# Binding a strand edge and its neighbouring helices with a nanobody

How does a protein grip a surface that mixes backbone hydrogen-bonding groups, hydrophobic side chains and carboxylates? Each polar group it covers gives up water and needs a new partner, while the hydrophobic patches need a close fit. This is the problem posed to a nanobody by a PepSY domain-containing protein from Hyphomicrobium.

Target sequence: MHRLHRRCTFAAALFAMLAGGFAHADDVGPETAKRLLSEGRIKPLSEILDAVRSQVAGEMLEVELELEKTGYVYELKLLRPDGKVQEIEADAASGKILKIEDDD

Starting nanobody: EVQLQASGGGLVQAGGSLRLSCAASGSPSDILEMAWYRQSPGKERELVAKSSSSGNSTADSVKGRFTISNDAAKNTVDLQMNSLKPEDTAVYYCNALPEDDNTSPYKFIFVWGQGTQVTVSS

Co-folded model of the target and the binder:
């Protein structure tokens, strides 16, 4: 729970409303993640990390499971040797990299 | 919260062996992955070996010479380094991905230990 305090900006303000379900709609929690894993709908984190490392160099900082319009994705942040942070989206079902962008 | 302590570095002659150890403390949670990286002067930090539920692996540059092993009961991961070469000279770092149960969102942050110097003389 203490991670929720990085809450990002307006999180509490928006949620104060009735948007409790709204936060659940954006976030993928551990219960949903475990269900998706057990159903084979997403790959385990360890497999995603292996797949991403085979294609990109750098220090991984964090990984998060998200639900996007196109389906479930793992979003990774990676610190490049030049000090820039790179964001990578990987399809959670296949491990295929969908997008790479600089985090600027 | 989770703290990593790396040890076992030092000076060794080419052809020799060293064993590095990384211990995780301060976490009641499982560790999803533990890994060793290294960085030589003027080079990028590179993954050397990792241990996770998907298995253990080692980088091609050290395949057959380095072996990673873990002890889940002690939350430690060791790197046995055999047939050392001068190009293995680097600062070696361990990192870990702790599991953070029952938190939303489903998000995990890597933790890094301090480096330990390995120097291989010719």
């Amino acid at each position: 729970m203490h991670r929720l305090h990085r809450r990002c900006t307006f999180a509490a303000a928006l949620f104060a409303m009735l948007a409790g379900g709204f936060a659940h709609a954006d976030d993928v929690g551990p219960e949903t993640a475990k269900r998706l894993l057990s159903e084979g709908r997403i790959k385990p984190l360890s497999e995603i990390l292996d797949a991403v490392r085979s294609q990109v160099a750098g220090e991984m900082l964090e990984v998060e499971l998200e639900l996007e319009k196109t389906g479930y994705v793992y979003e990774l942040k990676l610190l490049r040797p030049d000090g820039k942070v790179q964001e990578i989206e990987a399809d959670a079902a296949s491990g295929k990299i969908l997008k790479i962008e600089d985090d600027d | 919260e989770v703290q990593l302590q790396a040890s076992g570095g030092g000076l060794v002659q080419a052809g020799g062996s060293l064993r590095l150890s990384c211990a995780a403390s301060g976490s009641p949670s499982d560790i999803l992955e533990m890994a060793w990286y290294r960085q030589s002067p003027g080079k990028e930090r590179e993954l050397v070996a990792k241990s996770s539920s998907s298995g253990n692996s080692t980088a091609d540059s050290v395949k057959g010479r380095f072996t990673i092993s873990n002890d889940a009961a002690k939350n430690t991961v060791d790197l046995q380094m055999n047939s050392l070469k001068p190009e293995d000279t680097a600062v070696y770092y361990c990192n870990a991905l702790p599991e953070d149960d029952n938190t939303s969102p489903y998000k995990f942050i890597f933790v890094w230990g301090q480096g330990t110097q390995v120097t291989v003389s010719s």

All structures and binding outcomes here are computed predictions, with nothing measured at the bench. Residues are numbered sequentially along each chain, without an antibody numbering scheme.

At the start, the binder's CDR3 loop pairs with the target strand running from Glu59 to Leu65, while CDR1 and CDR2 face the target helix carrying Ser46, Asp50 and Arg53. Each mutant is compared with the parent, meaning the best design so far.

## 1. S104P

Binder Ser104, in CDR3, only brushes target Asp27, Gly29 and Pro30. What does a proline do here?

The change is predicted to be neutral, and the parent stays. Pro104 rests against target Gly29 and Pro30, but this closer contact brings no evident advantage.

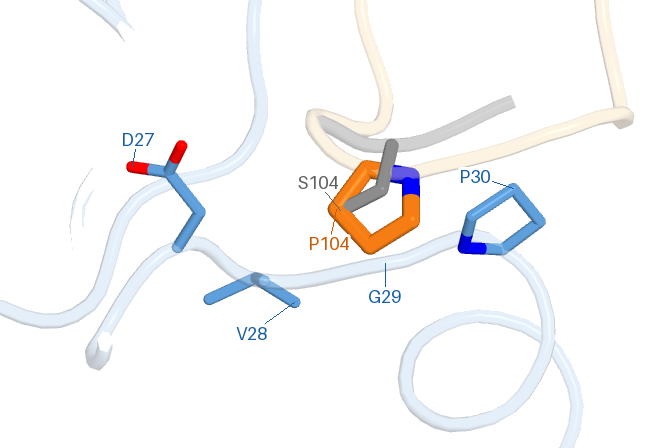
S104P beside target Asp27, Gly29 and Pro30, with the old side chain gray, the new one orange and target residues blue. In every panel, a dashed line is a polar contact in that particular model; only those that persist from model to model count as bonds in the text.

## 2. Y106F

Binder Tyr106, in CDR3, packs against target Pro30, Ala33 and Leu65, and forms backbone hydrogen bonds with Val28 and Leu65. Does its hydroxyl matter?

Predicted affinity decreases sharply, so tyrosine stays. Phe106 contacts target Gly29 and Pro30, but loses the backbone bonds and the packing with Ala33 and Leu65. Those bonds do not involve the hydroxyl, which suggests that it helps seat the whole residue.

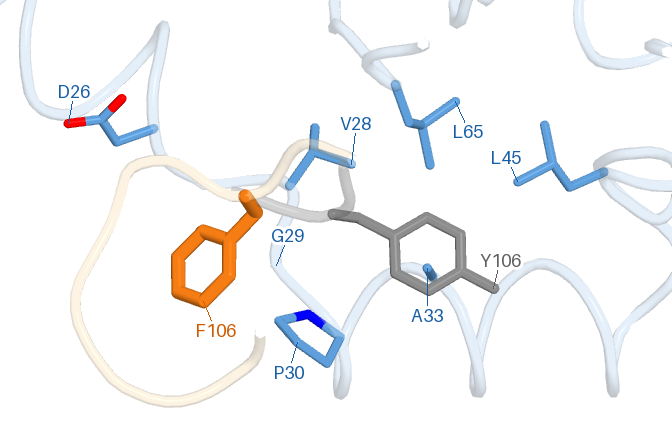
Y106F among target Val28, Gly29, Pro30, Ala33 and Leu65.

## 3. L32N

Binder Leu32, in CDR1, grazes target Leu45. How does polar asparagine compare?

It is predicted to be tolerated, without gain, and is not kept. Asn32 touches target Leu45 just as lightly, so there is probably little hydrophobic contact to lose.

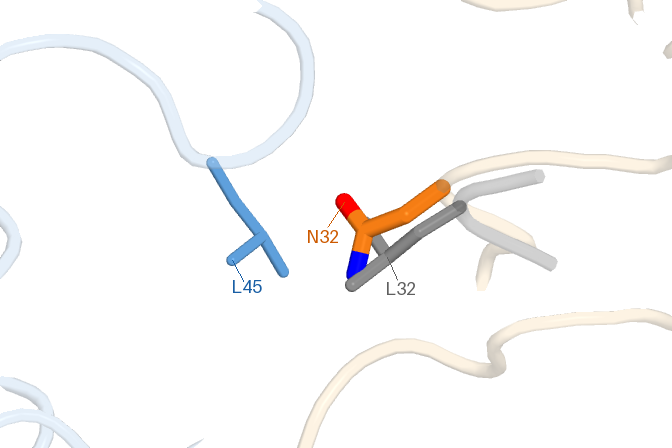
L32N next to target Leu45.

## 4. K107N

Binder Lys107, in CDR3, forms a salt bridge with target Glu62 and lies against Glu64. What follows from a shorter, uncharged side chain?

The change is predicted to be deleterious and is dropped. Asn107 scarcely reaches target Glu62, Val63 and Glu64. Binder Tyr106 gains contact with target Gly29, but this apparently cannot replace the salt bridge and packing.

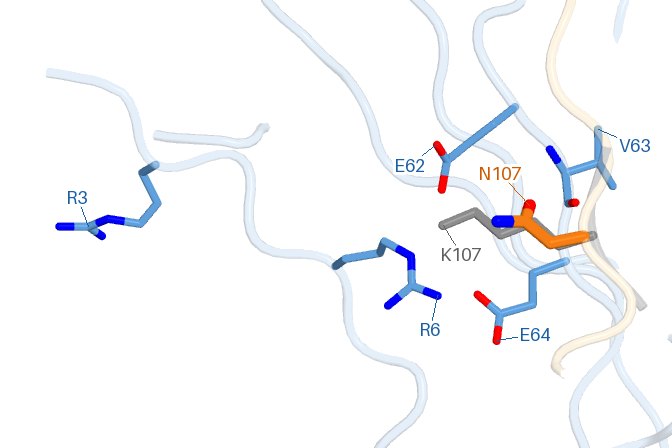
K107N with target Glu62, Val63 and Glu64.

## 5. K107G

What if binder Lys107, the partner of target Glu62 and Glu64, has its side chain removed altogether?

Predicted affinity decreases greatly, and lysine stays. Gly107 makes only faint contact with target Val63 and Glu64. Besides lacking charge and reach, glycine may loosen the paired backbone, which would explain why it fares worse than asparagine.

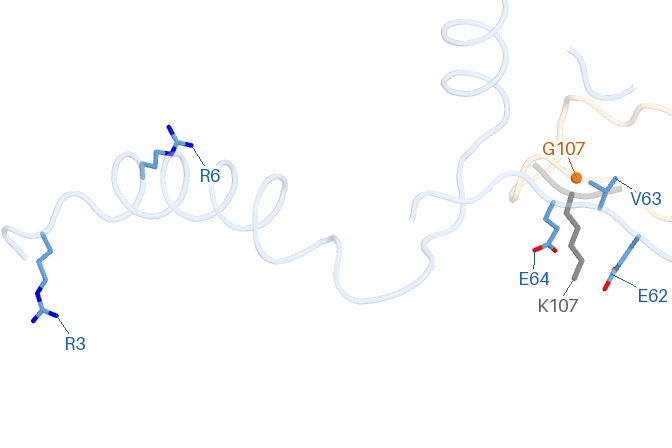
K107G with target Glu62, Val63 and Glu64.

## 6. F108Y

Binder Phe108, in CDR3, sits on target Leu45 and Val63 and pairs its backbone with Val63. What does adding a hydroxyl do?

It is predicted to be damaging, so phenylalanine stays. Tyr108 keeps those contacts, but the binder shifts: its Pro105 loses packing with target Asp27, and its Tyr106 loses the backbone bond to target Val28. Accommodating a polar group at this hydrophobic patch may displace the loop.

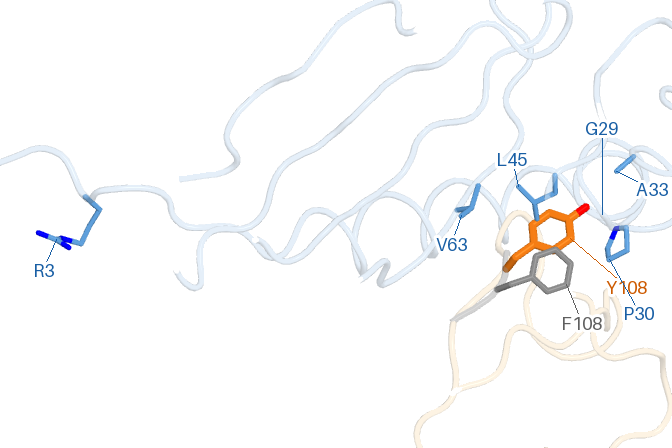
F108Y near target Pro30, Ala33, Leu45 and Val63.

## 7. P105A

Binder Pro105, in CDR3, leans on target Asp27 and Glu64. How does the smaller, more flexible alanine fare?

Predicted affinity is about unchanged, and the parent stays. Ala105 makes only glancing contacts. Elsewhere, binder Trp112 gains a hydrogen bond to the backbone of target Met60, while binder Ser54 loses its bond to target Asp50. The proline ring seems dispensable.

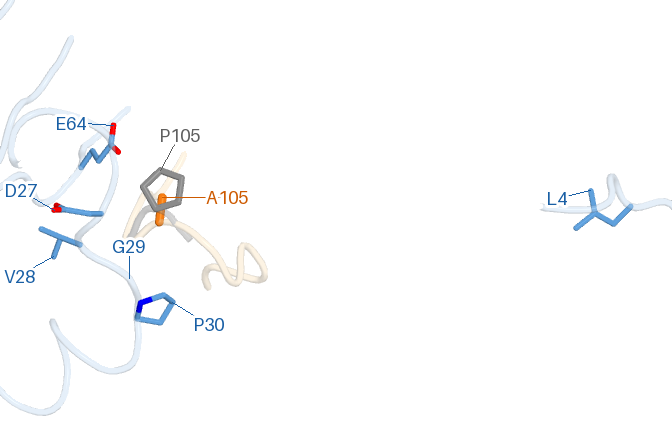
P105A with target Asp27, Val28, Gly29, Pro30 and Glu64.

## 8. S52N, T58V, L97V and I109L

In the binder's CDR2, Ser52 grazes target Ser46 and Thr58 has no lasting contact. In CDR3, Leu97 brushes target Leu49 and Val63, and Ile109 brushes target Leu61 and Glu62. What happens when all four change?

The set is predicted to be strongly deleterious and is discarded. Asn52 packs against target Ser46 and Leu109 against target Glu62, while neither valine holds a contact. Despite gains elsewhere, including a salt bridge from binder Glu99 to target Lys34, binder Lys107 loses its bridge to target Glu62 and binder Ser54 its bond to target Asp50. The lost bridge is a plausible cause, but no single change can be blamed.

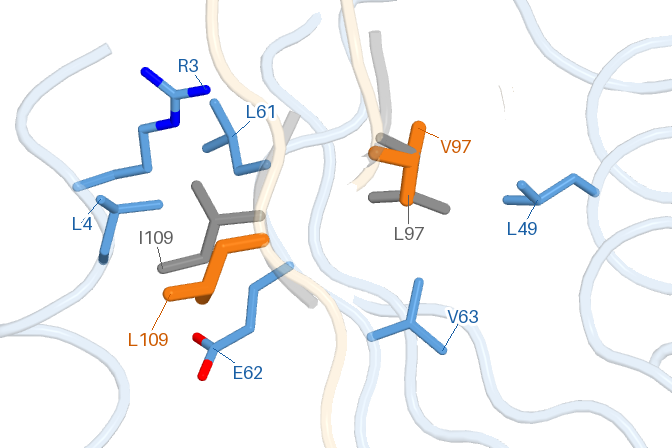
I109L and L97V with target Leu49, Leu61, Glu62 and Val63.

## 9. D100Q

Binder Asp100, in CDR3, has no persistent contact with the target. Does removing its charge matter?

The mutant is predicted to be neutral and is not carried forward. Gln100 also finds no steady partner, so this position probably contributes little.

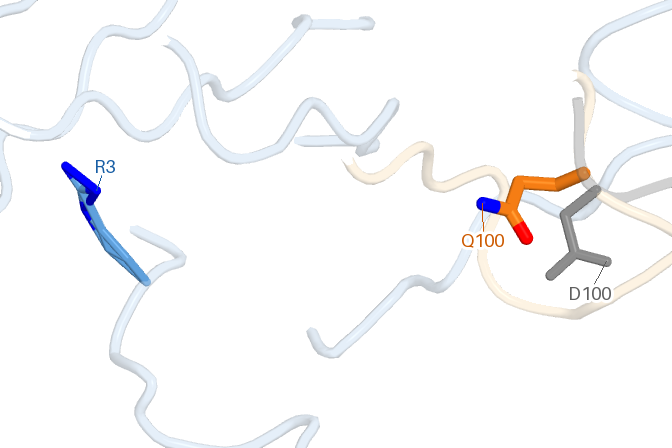
D100Q shown with target Arg3.

## 10. K107Y

Binder Lys107 pairs with target Glu62 and packs against Glu64. How does tyrosine, a long but neutral hydrogen-bond donor, compare?

Predicted affinity decreases, and lysine remains. Tyr107 hydrogen-bonds to target Glu62 and packs against both glutamates. Taken with asparagine and glycine, this suggests that the acidic patch rewards positive charge beyond mere contact.

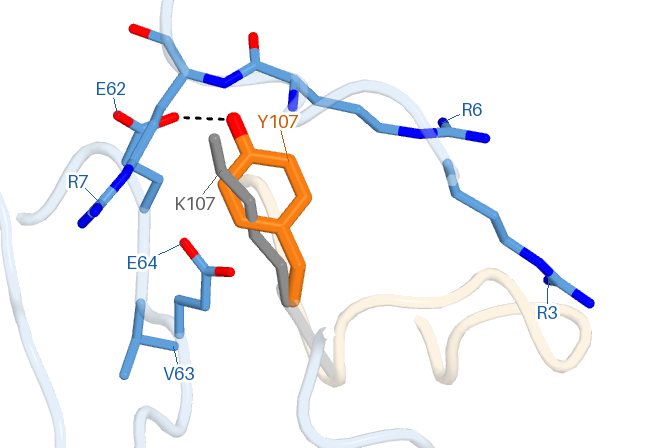
K107Y with target Glu62, Val63 and Glu64.

## 11. S54L, N102D, S104P and I109H

Binder Ser54, in CDR2, contacts target Ser46 and hydrogen-bonds to Asp50. In CDR3, Asn102 and Ser104 skim the target around Pro30, and Ile109 skims target Leu61 and Glu62. What is the combined effect of replacing them?

The set is predicted to be beneficial and becomes the parent. Leu54 gives up the hydrogen bond and lies against target Ser46 and Glu47. Asp102 still only grazes target Pro30, Pro104 meets Gly29, and His109 both packs against and hydrogen-bonds to Glu62. Binder Leu32, Glu99 and Tyr106 also settle onto target Leu45, Pro30 and Gly29, respectively. A generally closer fit may explain the gain, though the credit cannot be divided.

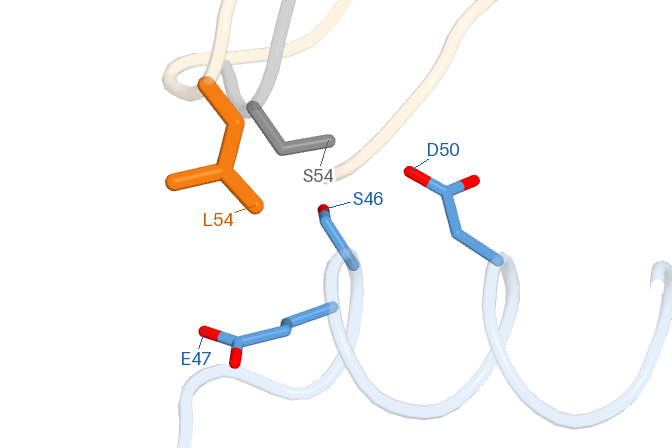
S54L beside target Ser46, Glu47 and Asp50.

## 12. L32N

In this parent, binder Leu32 packs against target Leu45. What does asparagine do in that setting?

Predicted affinity increases, and the mutant becomes the parent. Asn32 keeps the packing and adds a hydrogen bond to target Ser46. The same change is neutral in mutant 3, so the intervening changes probably bring its amide within reach of a partner. A residue's value depends on its surroundings.

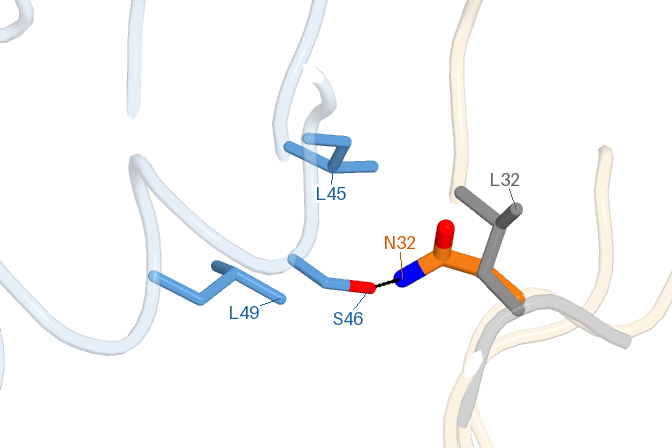
L32N with target Leu45, Ser46 and Leu49.

## 13. S52N, D102R, P104S and H109I

Binder Ser52 and Asp102 lightly touch target Ser46 and Pro30, respectively. Binder Pro104 rests on target Gly29, and binder His109 hydrogen-bonds to target Glu62. How does changing these four turn out?

The combination is predicted to be severely damaging and is dropped. Asn52, Ser104 and Ile109 make only faint contacts, and Arg102 has no steady one. The histidine's bond disappears, as does that between binder Asn32 and target Ser46. These losses probably outweigh gains such as a salt bridge from binder Arg45 to target Glu59, although no change is isolated.

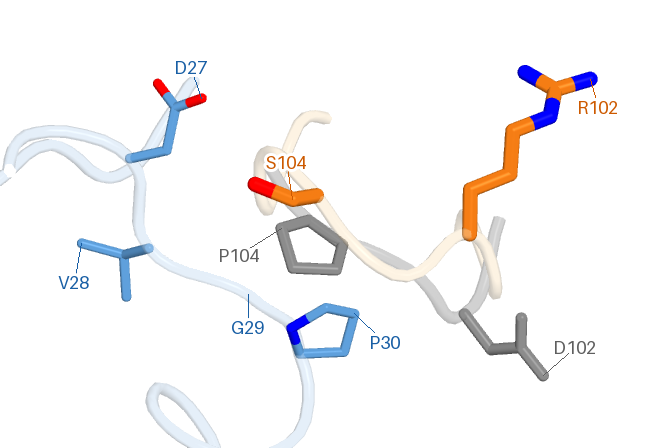
P104S and D102R with target Asp27, Val28, Gly29 and Pro30.

## 14. P105A

Binder Pro105 now packs only against target Glu64. How does alanine fare in this parent?

Again it is predicted to be tolerated, and the parent is unchanged. Ala105 keeps that contact, while binder Glu99 and Pro104 lose their packing with target Pro30 and Gly29, apparently at little cost.

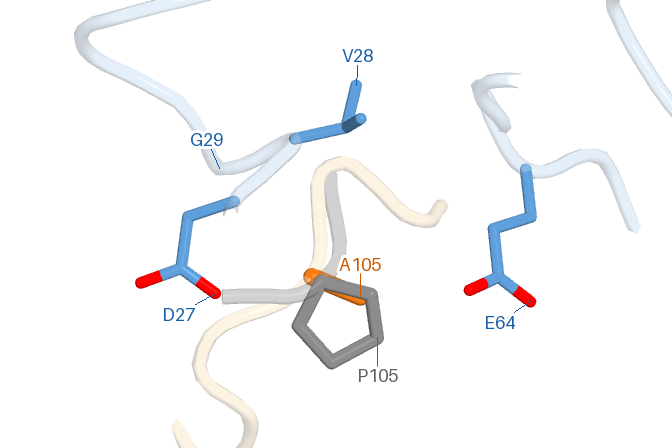
P105A with target Asp27, Val28, Gly29 and Glu64.

## 15. S52N, L97V and E99L

Binder Ser52 grazes target Ser46. In CDR3, Leu97 brushes target Leu45, Leu49 and Val63, and Glu99 lies on target Pro30. What do these three changes do together?

They are predicted to be advantageous, giving a new parent. Asn52 packs against target Ser46, Val97 just reaches Leu45, and Leu99 keeps the contact with Pro30. Binder Tyr37, in the framework, gains a hydrogen bond to target Arg53, and binder Phe110 gains contact with target Glu62. Leucine may suit a nonpolar proline ring better than glutamate does, but E99L is not tested alone. S52N and L97V also occur in mutant 8, so a deleterious set does not rule out its members.

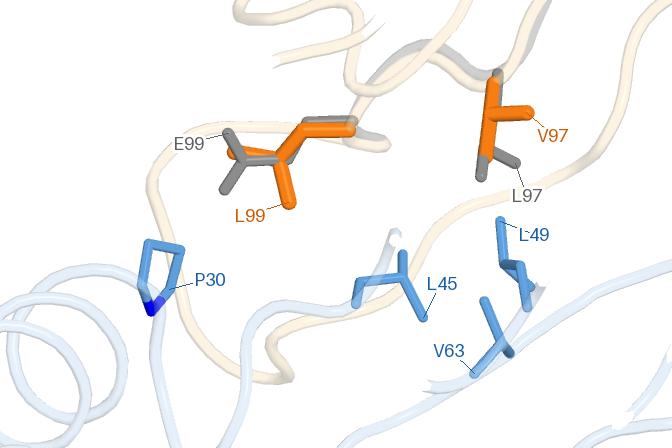
L97V and E99L with target Pro30, Leu45, Leu49 and Val63.

## 16. F110R

Binder Phe110, in CDR3, nestles against target Leu49, Met60, Leu61 and Glu62, and pairs its backbone with Leu61. What does arginine do among these hydrophobic and acidic neighbours?

The change is predicted to be highly deleterious and is rejected. No reliable binding arrangement emerges, so new contacts cannot be described. A likely reason is that a charged group cannot replace an aromatic ring on a largely hydrophobic patch, even with a glutamate nearby.

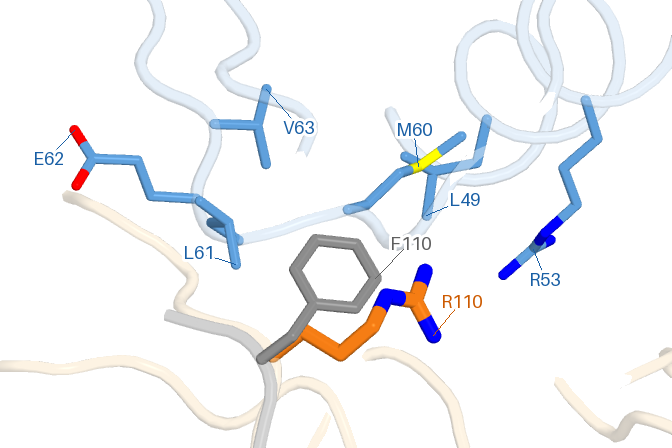
F110R, laid onto the parent's pose, with target Leu49, Met60, Leu61 and Glu62.

## 17. P104G, P105K and K107E

Binder Pro104 and Pro105 rest on target Gly29 and Glu64, respectively, and binder Lys107 now forms salt bridges with target Glu62 and Glu64. What results from replacing all three?

Predicted affinity decreases steeply, and the parent stands. The mutant cannot be placed on the target with confidence. Glu107 would plausibly repel the target glutamates, and losing both prolines may loosen the loop, but these effects cannot be separated.

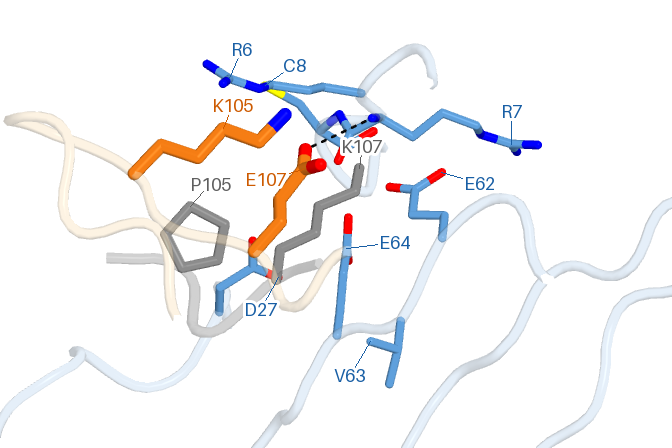
K107E and P105K with target Asp27, Glu62, Val63 and Glu64.

## What this target wants from a binder

The best design is mutant 15, which carries L32N, S52N, S54L, L97V, E99L, N102D, S104P and I109H. Its predicted affinity is far above that of the start, and its interface is modelled with confidence.

Final sequence: EVQLQASGGGLVQAGGSLRLSCAASGSPSDINEMAWYRQSPGKERELVAKSNSLGNSTADSVKGRFTISNDAAKNTVDLQMNSLKPEDTAVYYCNAVPLDDDTPPYKFHFVWGQGTQVTVSS

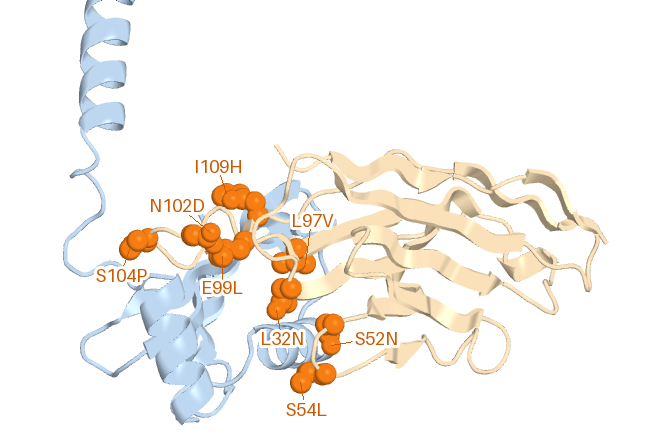
The final complex, with the target pale blue, the binder pale orange and side chains that differ from the start as orange spheres.

The predictions favor a CDR3 that pairs its backbone with the target strand through binder residues 106, 108 and 110, alternating aromatic and polar side chains. They prefer tyrosine at 106 beside target Pro30, Ala33 and Leu65, phenylalanine at 108 on target Leu45 and Val63, and phenylalanine at 110 on target Leu49, Met60 and Leu61. Between these, a long, positive side chain at 107 meets target Glu62 and Glu64.

Around this core, they favor binder Asn32 where it can hydrogen-bond to target Ser46. Binder His109 beside target Glu62, Asn52 and Leu54 along the target helix, and Leu99 on target Pro30 are supported only as parts of combinations. Binder positions 100, 104 and 105 accept the single changes tried.

The predictions argue against removing the positive charge at binder position 107, placing a charged side chain at 110, or exchanging tyrosine and phenylalanine at either 106 or 108.